Substitutions in a minibinder against a Sphingomonas STAS/SEC14 domain-containing protein

The target is a STAS/SEC14 domain-containing protein from an unclassified Sphingomonas: MSDTTQKFTVRYDAGSRTLHWRMAGFWNPEDVTAFALAMRAAVEPLGDPTPQMRGLCDSRDFPVQSAEVAQALGHLNRMIQSVRRGPTAIVVGSMMNKLQAERALQSPNLRVFLDMEEARAWLDQHALQ

The starting minibinder is: ESTDLLFDLIFALADEFFPGDDEESKRIKSQIYDTLESFAELYPDDPDISLEELFEDILHNFKLVFRDNGVSFEDFERRARRAYREAEEAQ

This is the structural model for those sequences.
């Protein structure tokens, strides 16, 4: 019910084959753990091996995090990469947020954007089979 | 340096704005401190960001932290902008 106060949401859209997630607020390490479980739960029903999908993250309400949380998110991203996901676009709210995300989330198929429409356009250029 | 002075100014304002020892004041101030320390660590990696852009990014991020804690940002923003302007004029 009160999703507007949640620190994250995760939803898979089968029509576009896109995993959507939103991140907001200032996190502690326990929030990263809960987020990781939510991410796994969203894709687990899709089977083993997990099918190819796009990623779109709305983190415009996600402030620059502590170094500890940023490192934890970097670790989580490396674990996710092991399942060979398609292109992932991360949208952030400011330049310093962009720097933290880029430093923490170094991946060949991941890009960080300041603009949601630019992120969507970039994802549209990467067709999934 | 000018960035050190900016960080010092913002830290001092945060202390003044959240002077209490109640759990809410301590939590918000701790989150603000963590945010600023992350900024200080990140900022040297992008020398193209101007001091004004850094200040605006700090305000943007603090607004999100205040909102997450259910605290109005308007008074803090006004005081921060005044202090920044005064520091510019003093140089």
């Amino acid at each position: 019910m009160s999703d507007t106060t949640q620190k994250f949401t995760v939803r898979y859209d089968a029509g576009s084959r896109t995993l959507h997630w939103r991140m907001a607020g200032f996190w502690n390490p326990e929030d990263v753990t809960a987020f990781a479980l939510a991410m796994r739960a969203a894709v687990e029903p899709l089977g083993d091996p997990t099918p190819q999908m796009r990623g779109l993250c709305d983190s415009r309400d996600f402030p620059v995090q502590s170094a500890e949380v940023a490192q934890a998110l970097g670790h989580l991203n490396r674990m996710i990469q092991s399942v060979r996901r398609g292109p992932t676009a991360i949208v952030v709210g400011s330049m310093m947020n962009k720097l933290q995300a880029e430093r923490a989330l170094q991946s060949p198929n991941l890009r960080v954007f300041l603009d949601m429409e630019e992120a969507r356009a970039w994802l549209d250029q990467h067709a999934l089979q | 340096e000018s960035t050190d002075l900016l960080f010092d100014l913002i830290f001092a304002l945060a202390d003044e704005f959240f002077p209490g020892d109640d759990e809410e004041s301590k939590r918000i101030k701790s989150q603000i401190y963590d945010t600023l320390e992350s900024f200080a660590e990140l900022y040297p990696d992008d020398p193209d960001i101007s001091l004004e852009e850094l200040f605006e990014d700090i305000l943007h991020n603090f607004k999100l932290v205040f909102r997450d804690n259910g605290v109005s940002f308007e008074d803090f923003e006004r005081r921060a902008r005044r202090a920044y302007r005064e520091a510019e004029e003093a140089q």

All structures and binding outcomes here are computed predictions, not measurements.

The first mutant is Q31Y, in binder helix 2, and our model suggests that it greatly hinders recognition of the target. The glutamine rests against target F26. Tyrosine keeps that contact and also reaches target V64, hydrogen bonding to its backbone. Elsewhere, though, binder D45 loses its salt bridge to target R103, and binder D46 and D68 stop packing against target L99 and G25, respectively. The ring may gain its local contacts by shifting the rest of the binder. The starting design remains the parent, meaning the best design so far, from which the next mutant is made.

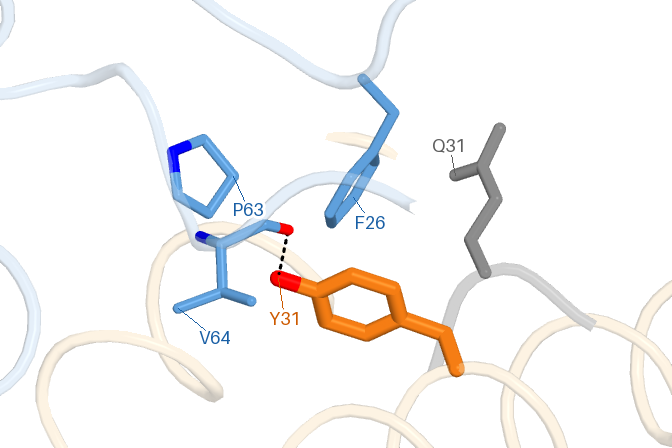
Q31Y beside target F26, P63 and V64, with the old side chain gray, the new one orange and target residues blue. Only one of the repeated predictions is pictured each time, with dashes for its possible hydrogen bonds; a bond that most other predictions lack is treated as absent in the text.

With D34A, L42A and D68K together, the binder's predicted hold on the target loosens sharply. In the parent, D34 touches target F26 and S66, L42 lies against target L99, Q100 and R103, and D68 meets target G25 and the backbone of F26. The mutant has no reliably modeled binding position. Losing the leucine's nonpolar bulk is a plausible cause, but so is reversing the charge at binder position 68.

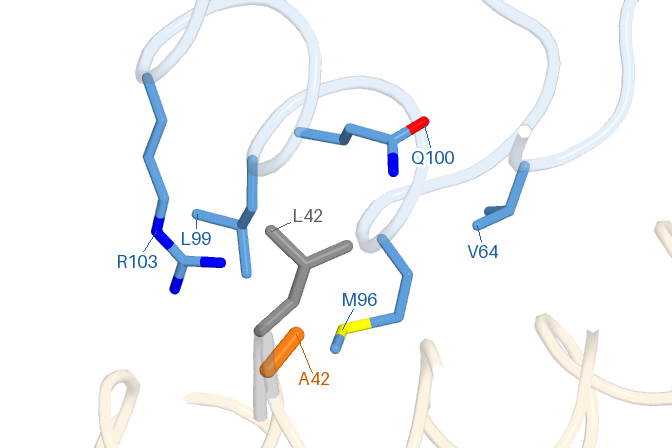
L42A with target V64, M96, L99, Q100 and R103.

Scoring of Q31F, L54H and D57E against the target places this mutant far below the parent in predicted binding. Binder L54 and D57, both in helix 3, normally touch target M96, and D57 hydrogen bonds to the backbone of target M95 and M96. Histidine is more polar than leucine, glutamate may be too long for those bonds, and phenylalanine may crowd target F26. The modeled complex is too uncertain to separate these possibilities.

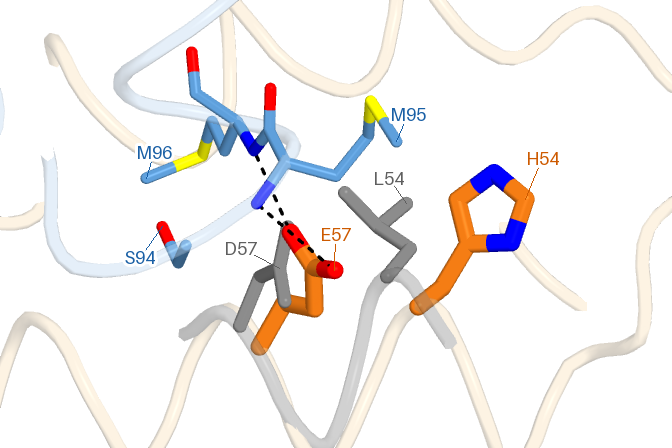
D57E and L54H near target S94, M95 and M96.

Predicted binding after F39W, in helix 2, is much reduced. Phenylalanine spans target V64 and M96, whereas tryptophan keeps only M96. Binder D57 picks up packing with target M95, but binder D34, D45 and D46 lose their respective contacts with target F26, R103 and L99. The larger ring probably fits this nonpolar patch poorly.

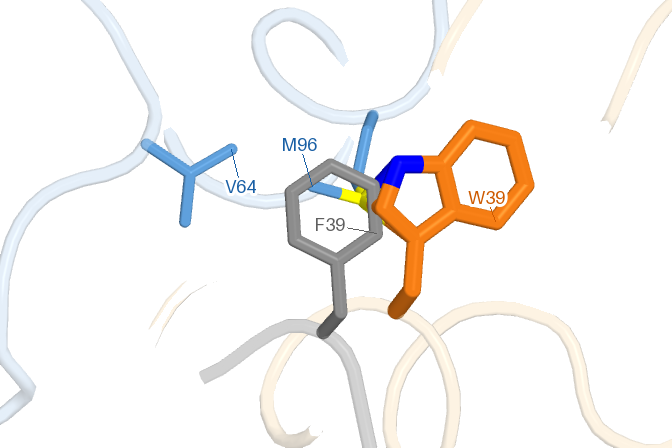
F39W alongside target V64 and M96.

As far as binding the target goes, L64F in helix 3 is predicted to be strongly detrimental. Both side chains sit against target D61 and P63, so the differences lie elsewhere. Binder V65 gains target F26 and binder L42 gains a backbone hydrogen bond to target R103, while binder Q31 and D34 leave F26 and the D45 salt bridge disappears. The added bulk may change how helix 2 is seated.

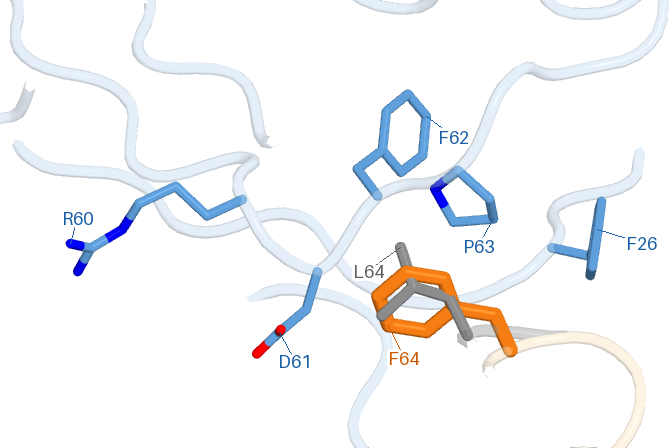
L64F with target F26 and the loop from R60 to P63.

Our model suggests that combining F39M, I49V and L54V hinders recognition of the target. Methionine preserves the contacts with target V64 and M96, and binder T35 now engages V64. However, binder I49, in a loop, had covered target M95 and M96, binder L54 had touched M96, and neither valine makes a lasting contact. Binder D57 also loses its bond to the target M95 backbone. The valines may simply be too short, although this mutant alone cannot establish that.

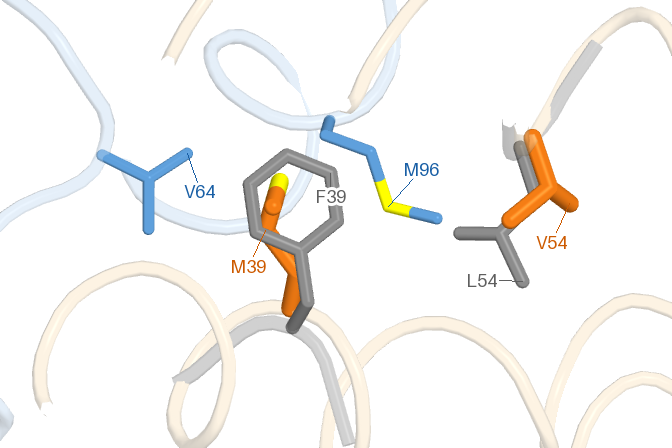
F39M and L54V next to target V64 and M96.

With T35G, L42F and N61M, the computed hold on the target becomes far looser. Binder T35 only grazes target F26 and V64, but glycine could destabilize its helix. Binder N61 hydrogen bonds to target S94, N97 and the V64 backbone, a network methionine cannot reproduce, while L42F adds bulk where leucine meets the target helix. No dependable complex emerges, so all three remain suspects.

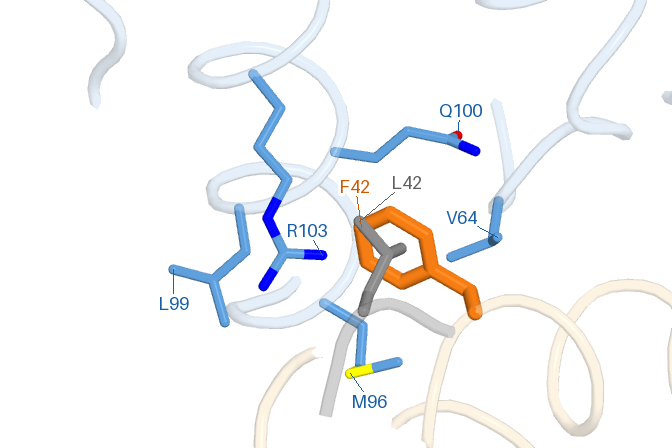
L42F among target V64, M96, L99, Q100 and R103.

Scoring of D34A, E41D and D75A places their predicted binding above the parent's. Binder A34 keeps target F26 but gives up S66. The shorter acid at binder position 41 retains the salt bridge to target R103 and adds a backbone hydrogen bond to it, while binder T35 gains a bond to the target V64 backbone. Position 75, in binder helix 4, has no consistent contact before or after. Helix 2 may settle better with the smaller side chains, but no single substitution can take the credit. This mutant becomes the parent.

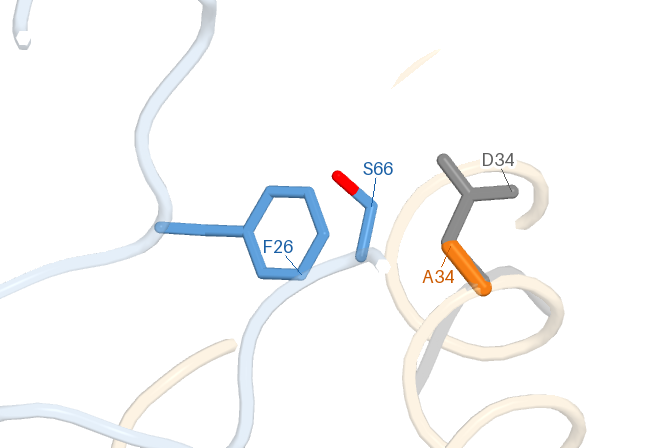
D34A beside target F26 and S66.

After L64W, binding to the target is expected to be greatly reduced. Tryptophan touches target D61 and P63 just as leucine does, but neighboring binder V65 loses P63, binder L42 loses target R103, and the new T35 hydrogen bond goes. Together with L64F, this suggests that an aromatic ring here disturbs the wider interface without gaining new partners.

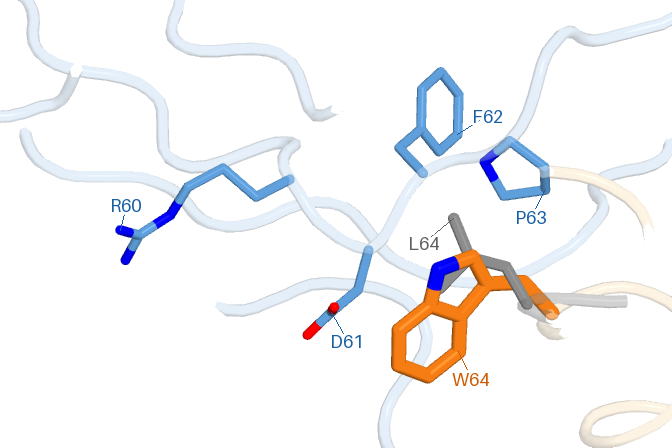
L64W with target R60, D61, F62 and P63.

For binding the target, Q31S is modeled as highly detrimental. Serine no longer holds the glutamine's contact with target F26. Binder T35 again loses its hydrogen bond, and binder L42 and D68 lose their packing with target L99 and G25, respectively. Since tyrosine also fares badly, this position seems to need reach without the bulk of a ring.

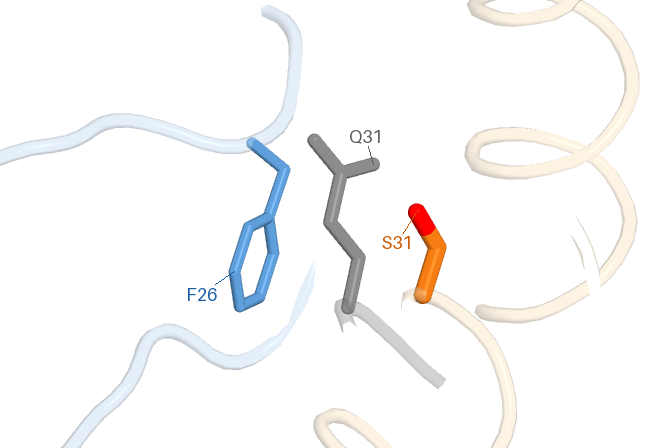
Q31S near target F26.

Our model suggests that A34R, N61Y and V65I together severely hinder recognition of the target. All three enlarge side chains facing target loops: binder A34 lies on target F26, binder V65 on target P63, and binder N61 on target P63 and V64. Crowding and loss of the asparagine's hydrogen bonds are reasonable guesses, but the mutant cannot be placed on the target with enough certainty to check.

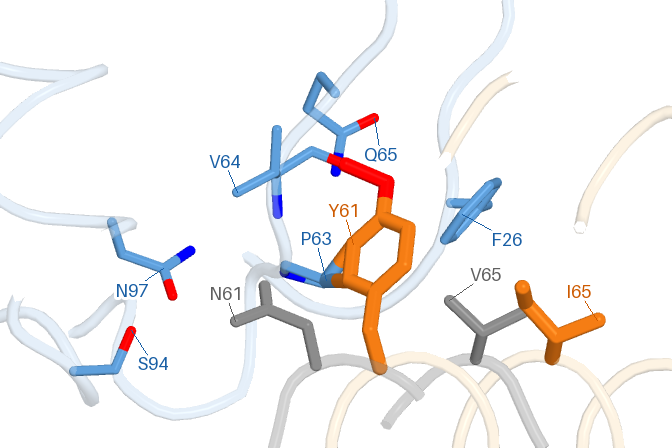
N61Y and V65I with target F26, P63, V64, Q65, S94 and N97.

With L42F, I49F and L64R, the modeled hold loosens greatly. In this parent, I49 only brushes target M95 and M96, while L42 lines the target helix and L64 covers target D61 and P63. Arginine might seem a natural partner for that aspartate, yet there is no trustworthy complex to show a salt bridge. Both mutants containing L42F fare badly, though neither isolates it.

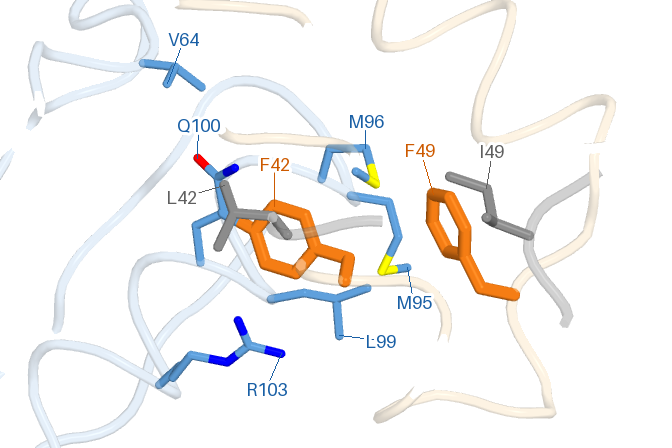
L42F and I49F near target M95, M96, L99, Q100 and R103.

Scoring of H60R, in helix 3, puts it about level with the parent in predicted binding. Histidine touches target G93 and S94 and hydrogen bonds to the G93 backbone, whereas arginine keeps only the packing against G93. Binder D57 also loses target S94, while binder A34 gains target S66. The histidine's extra contacts appear dispensable, and the parent stays as it is.

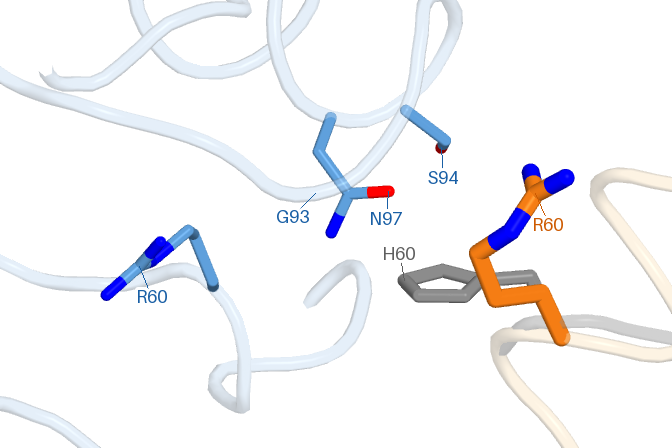
H60R with target R60, G93, S94 and N97.

Binding after D41V, L64I and D68K is reduced, according to the prediction. Valine forfeits both the salt bridge and the backbone hydrogen bond to target R103, while isoleucine keeps target D61 and P63. Lysine gives up the aspartate's contacts with target G25 and the F26 backbone, and brings a positive charge close to target R22. Lost attraction and added repulsion could both contribute.

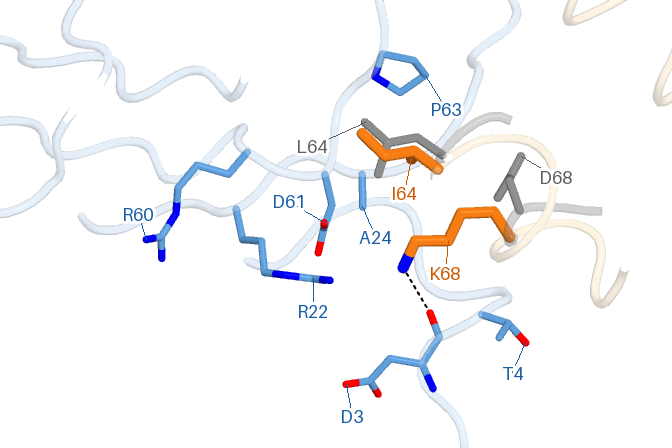
D68K and L64I with target residues including R22, A24, D61 and P63.

As far as binding the target goes, F39M on its own is predicted to be beneficial. Methionine spans target V64 and M96 as phenylalanine does, and now binder A34 reaches target S66 and binder T35 packs against target V64. A flexible, slimmer nonpolar side chain may let helix 2 sit closer, which also fits the poor result with tryptophan. This points toward the valines as the trouble in the earlier mutant containing F39M, although that one has a different parent. F39M is carried forward.

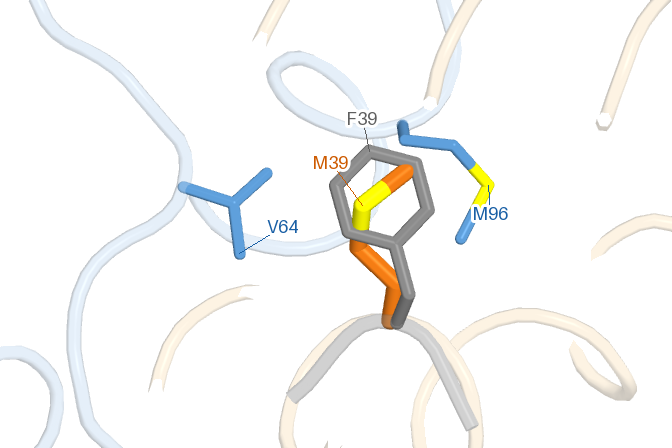
F39M alongside target V64 and M96.

With H60R made on this new parent, the predicted hold on the target is essentially unchanged. Here the histidine touches target G93 and S94 without a hydrogen bond. The binder's arginine drops S94 but bonds to the backbones of target R60 and G93, and binder Y43 gains target M96. The cost of ordering and desolvating a long charged side chain may offset these additions. The substitution is not kept.

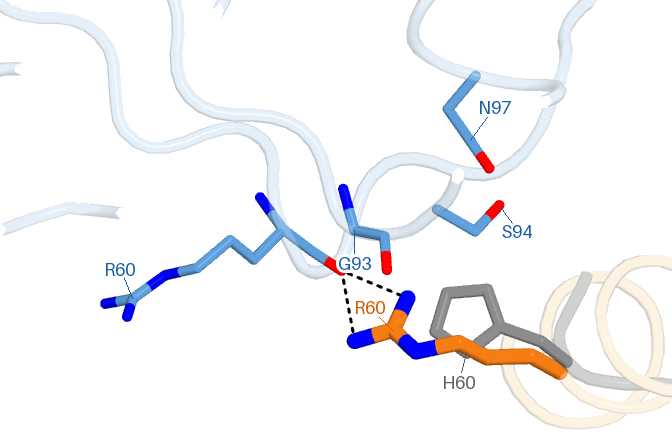
H60R beside target R60, G93, S94 and N97.

Our model suggests that D4N, H60R and A90K together have little effect on recognition of the target. Binder positions 4 and 90, in helices 1 and 4, make no sustained contact with either the old or the new side chains. The arginine again bonds to the backbones of target R60 and G93, and binder Y43 again meets target M96, so the other two substitutions seem to add nothing. The parent is retained.

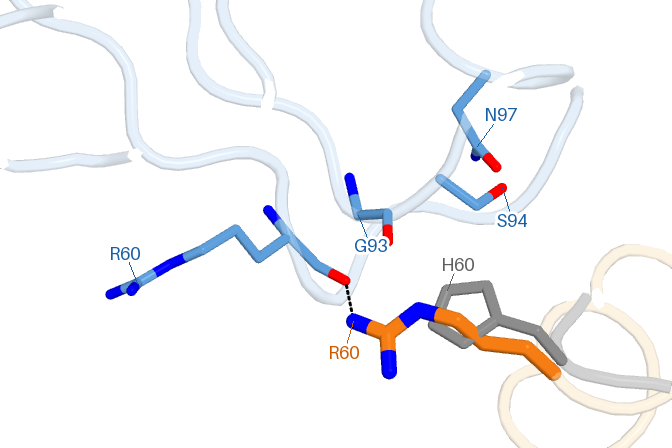
H60R shown with target R60, G93, S94 and N97.

The best design overall carries D34A, F39M, E41D and D75A, and is predicted to bind better than the start, with a confidently modeled interface: ESTDLLFDLIFALADEFFPGDDEESKRIKSQIYATLESMADLYPDDPDISLEELFEDILHNFKLVFRDNGVSFEAFERRARRAYREAEEAQ

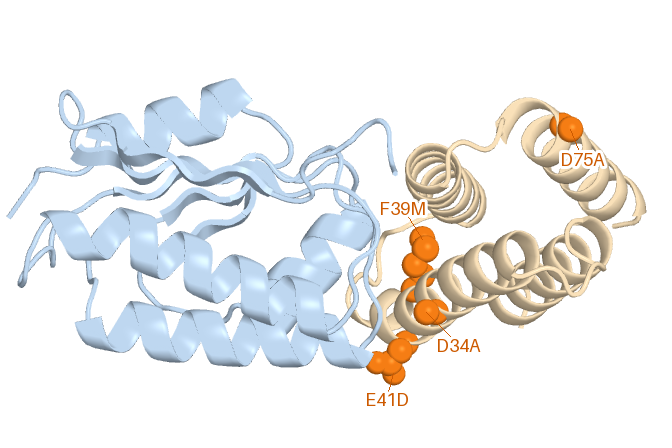
The final complex, with the target pale blue, the binder pale orange and side chains that differ from the start as orange spheres.

The predictions favor a binder that meets this target through helices 2 and 3, with nonpolar side chains of moderate size flanked by polar ones. On helix 2, that means Q31 and a small residue such as A34 against target F26, methionine at 39 across target V64 and M96, and L42 along target L99, Q100 and R103. Binder T35 and S38 hydrogen bond to the backbone of target V64 and Q65, and acids at binder positions 41 and 45 pair with target R103.

On helix 3, the favored design keeps L54 on target M96, D57 on the backbone of target M95 and M96, and N61 bonded to target V64 and N97. Binder L64 and V65 cover target P63, binder R67 pairs with target D61, and binder D68 bonds to the target F26 backbone. Binder position 60 accepts histidine or arginine about equally.

The clearest things to avoid in the binder, each seen in a single substitution, are tyrosine or serine at 31, tryptophan at 39, and phenylalanine or tryptophan at 64. Combined mutants argue less firmly against shortening 49 and 54, replacing L42 or N61, removing the acid at 41, or putting a positive charge at 68. Overall, the predictions favor side chains that leave both helices seated over those that gain a local contact at the expense of others.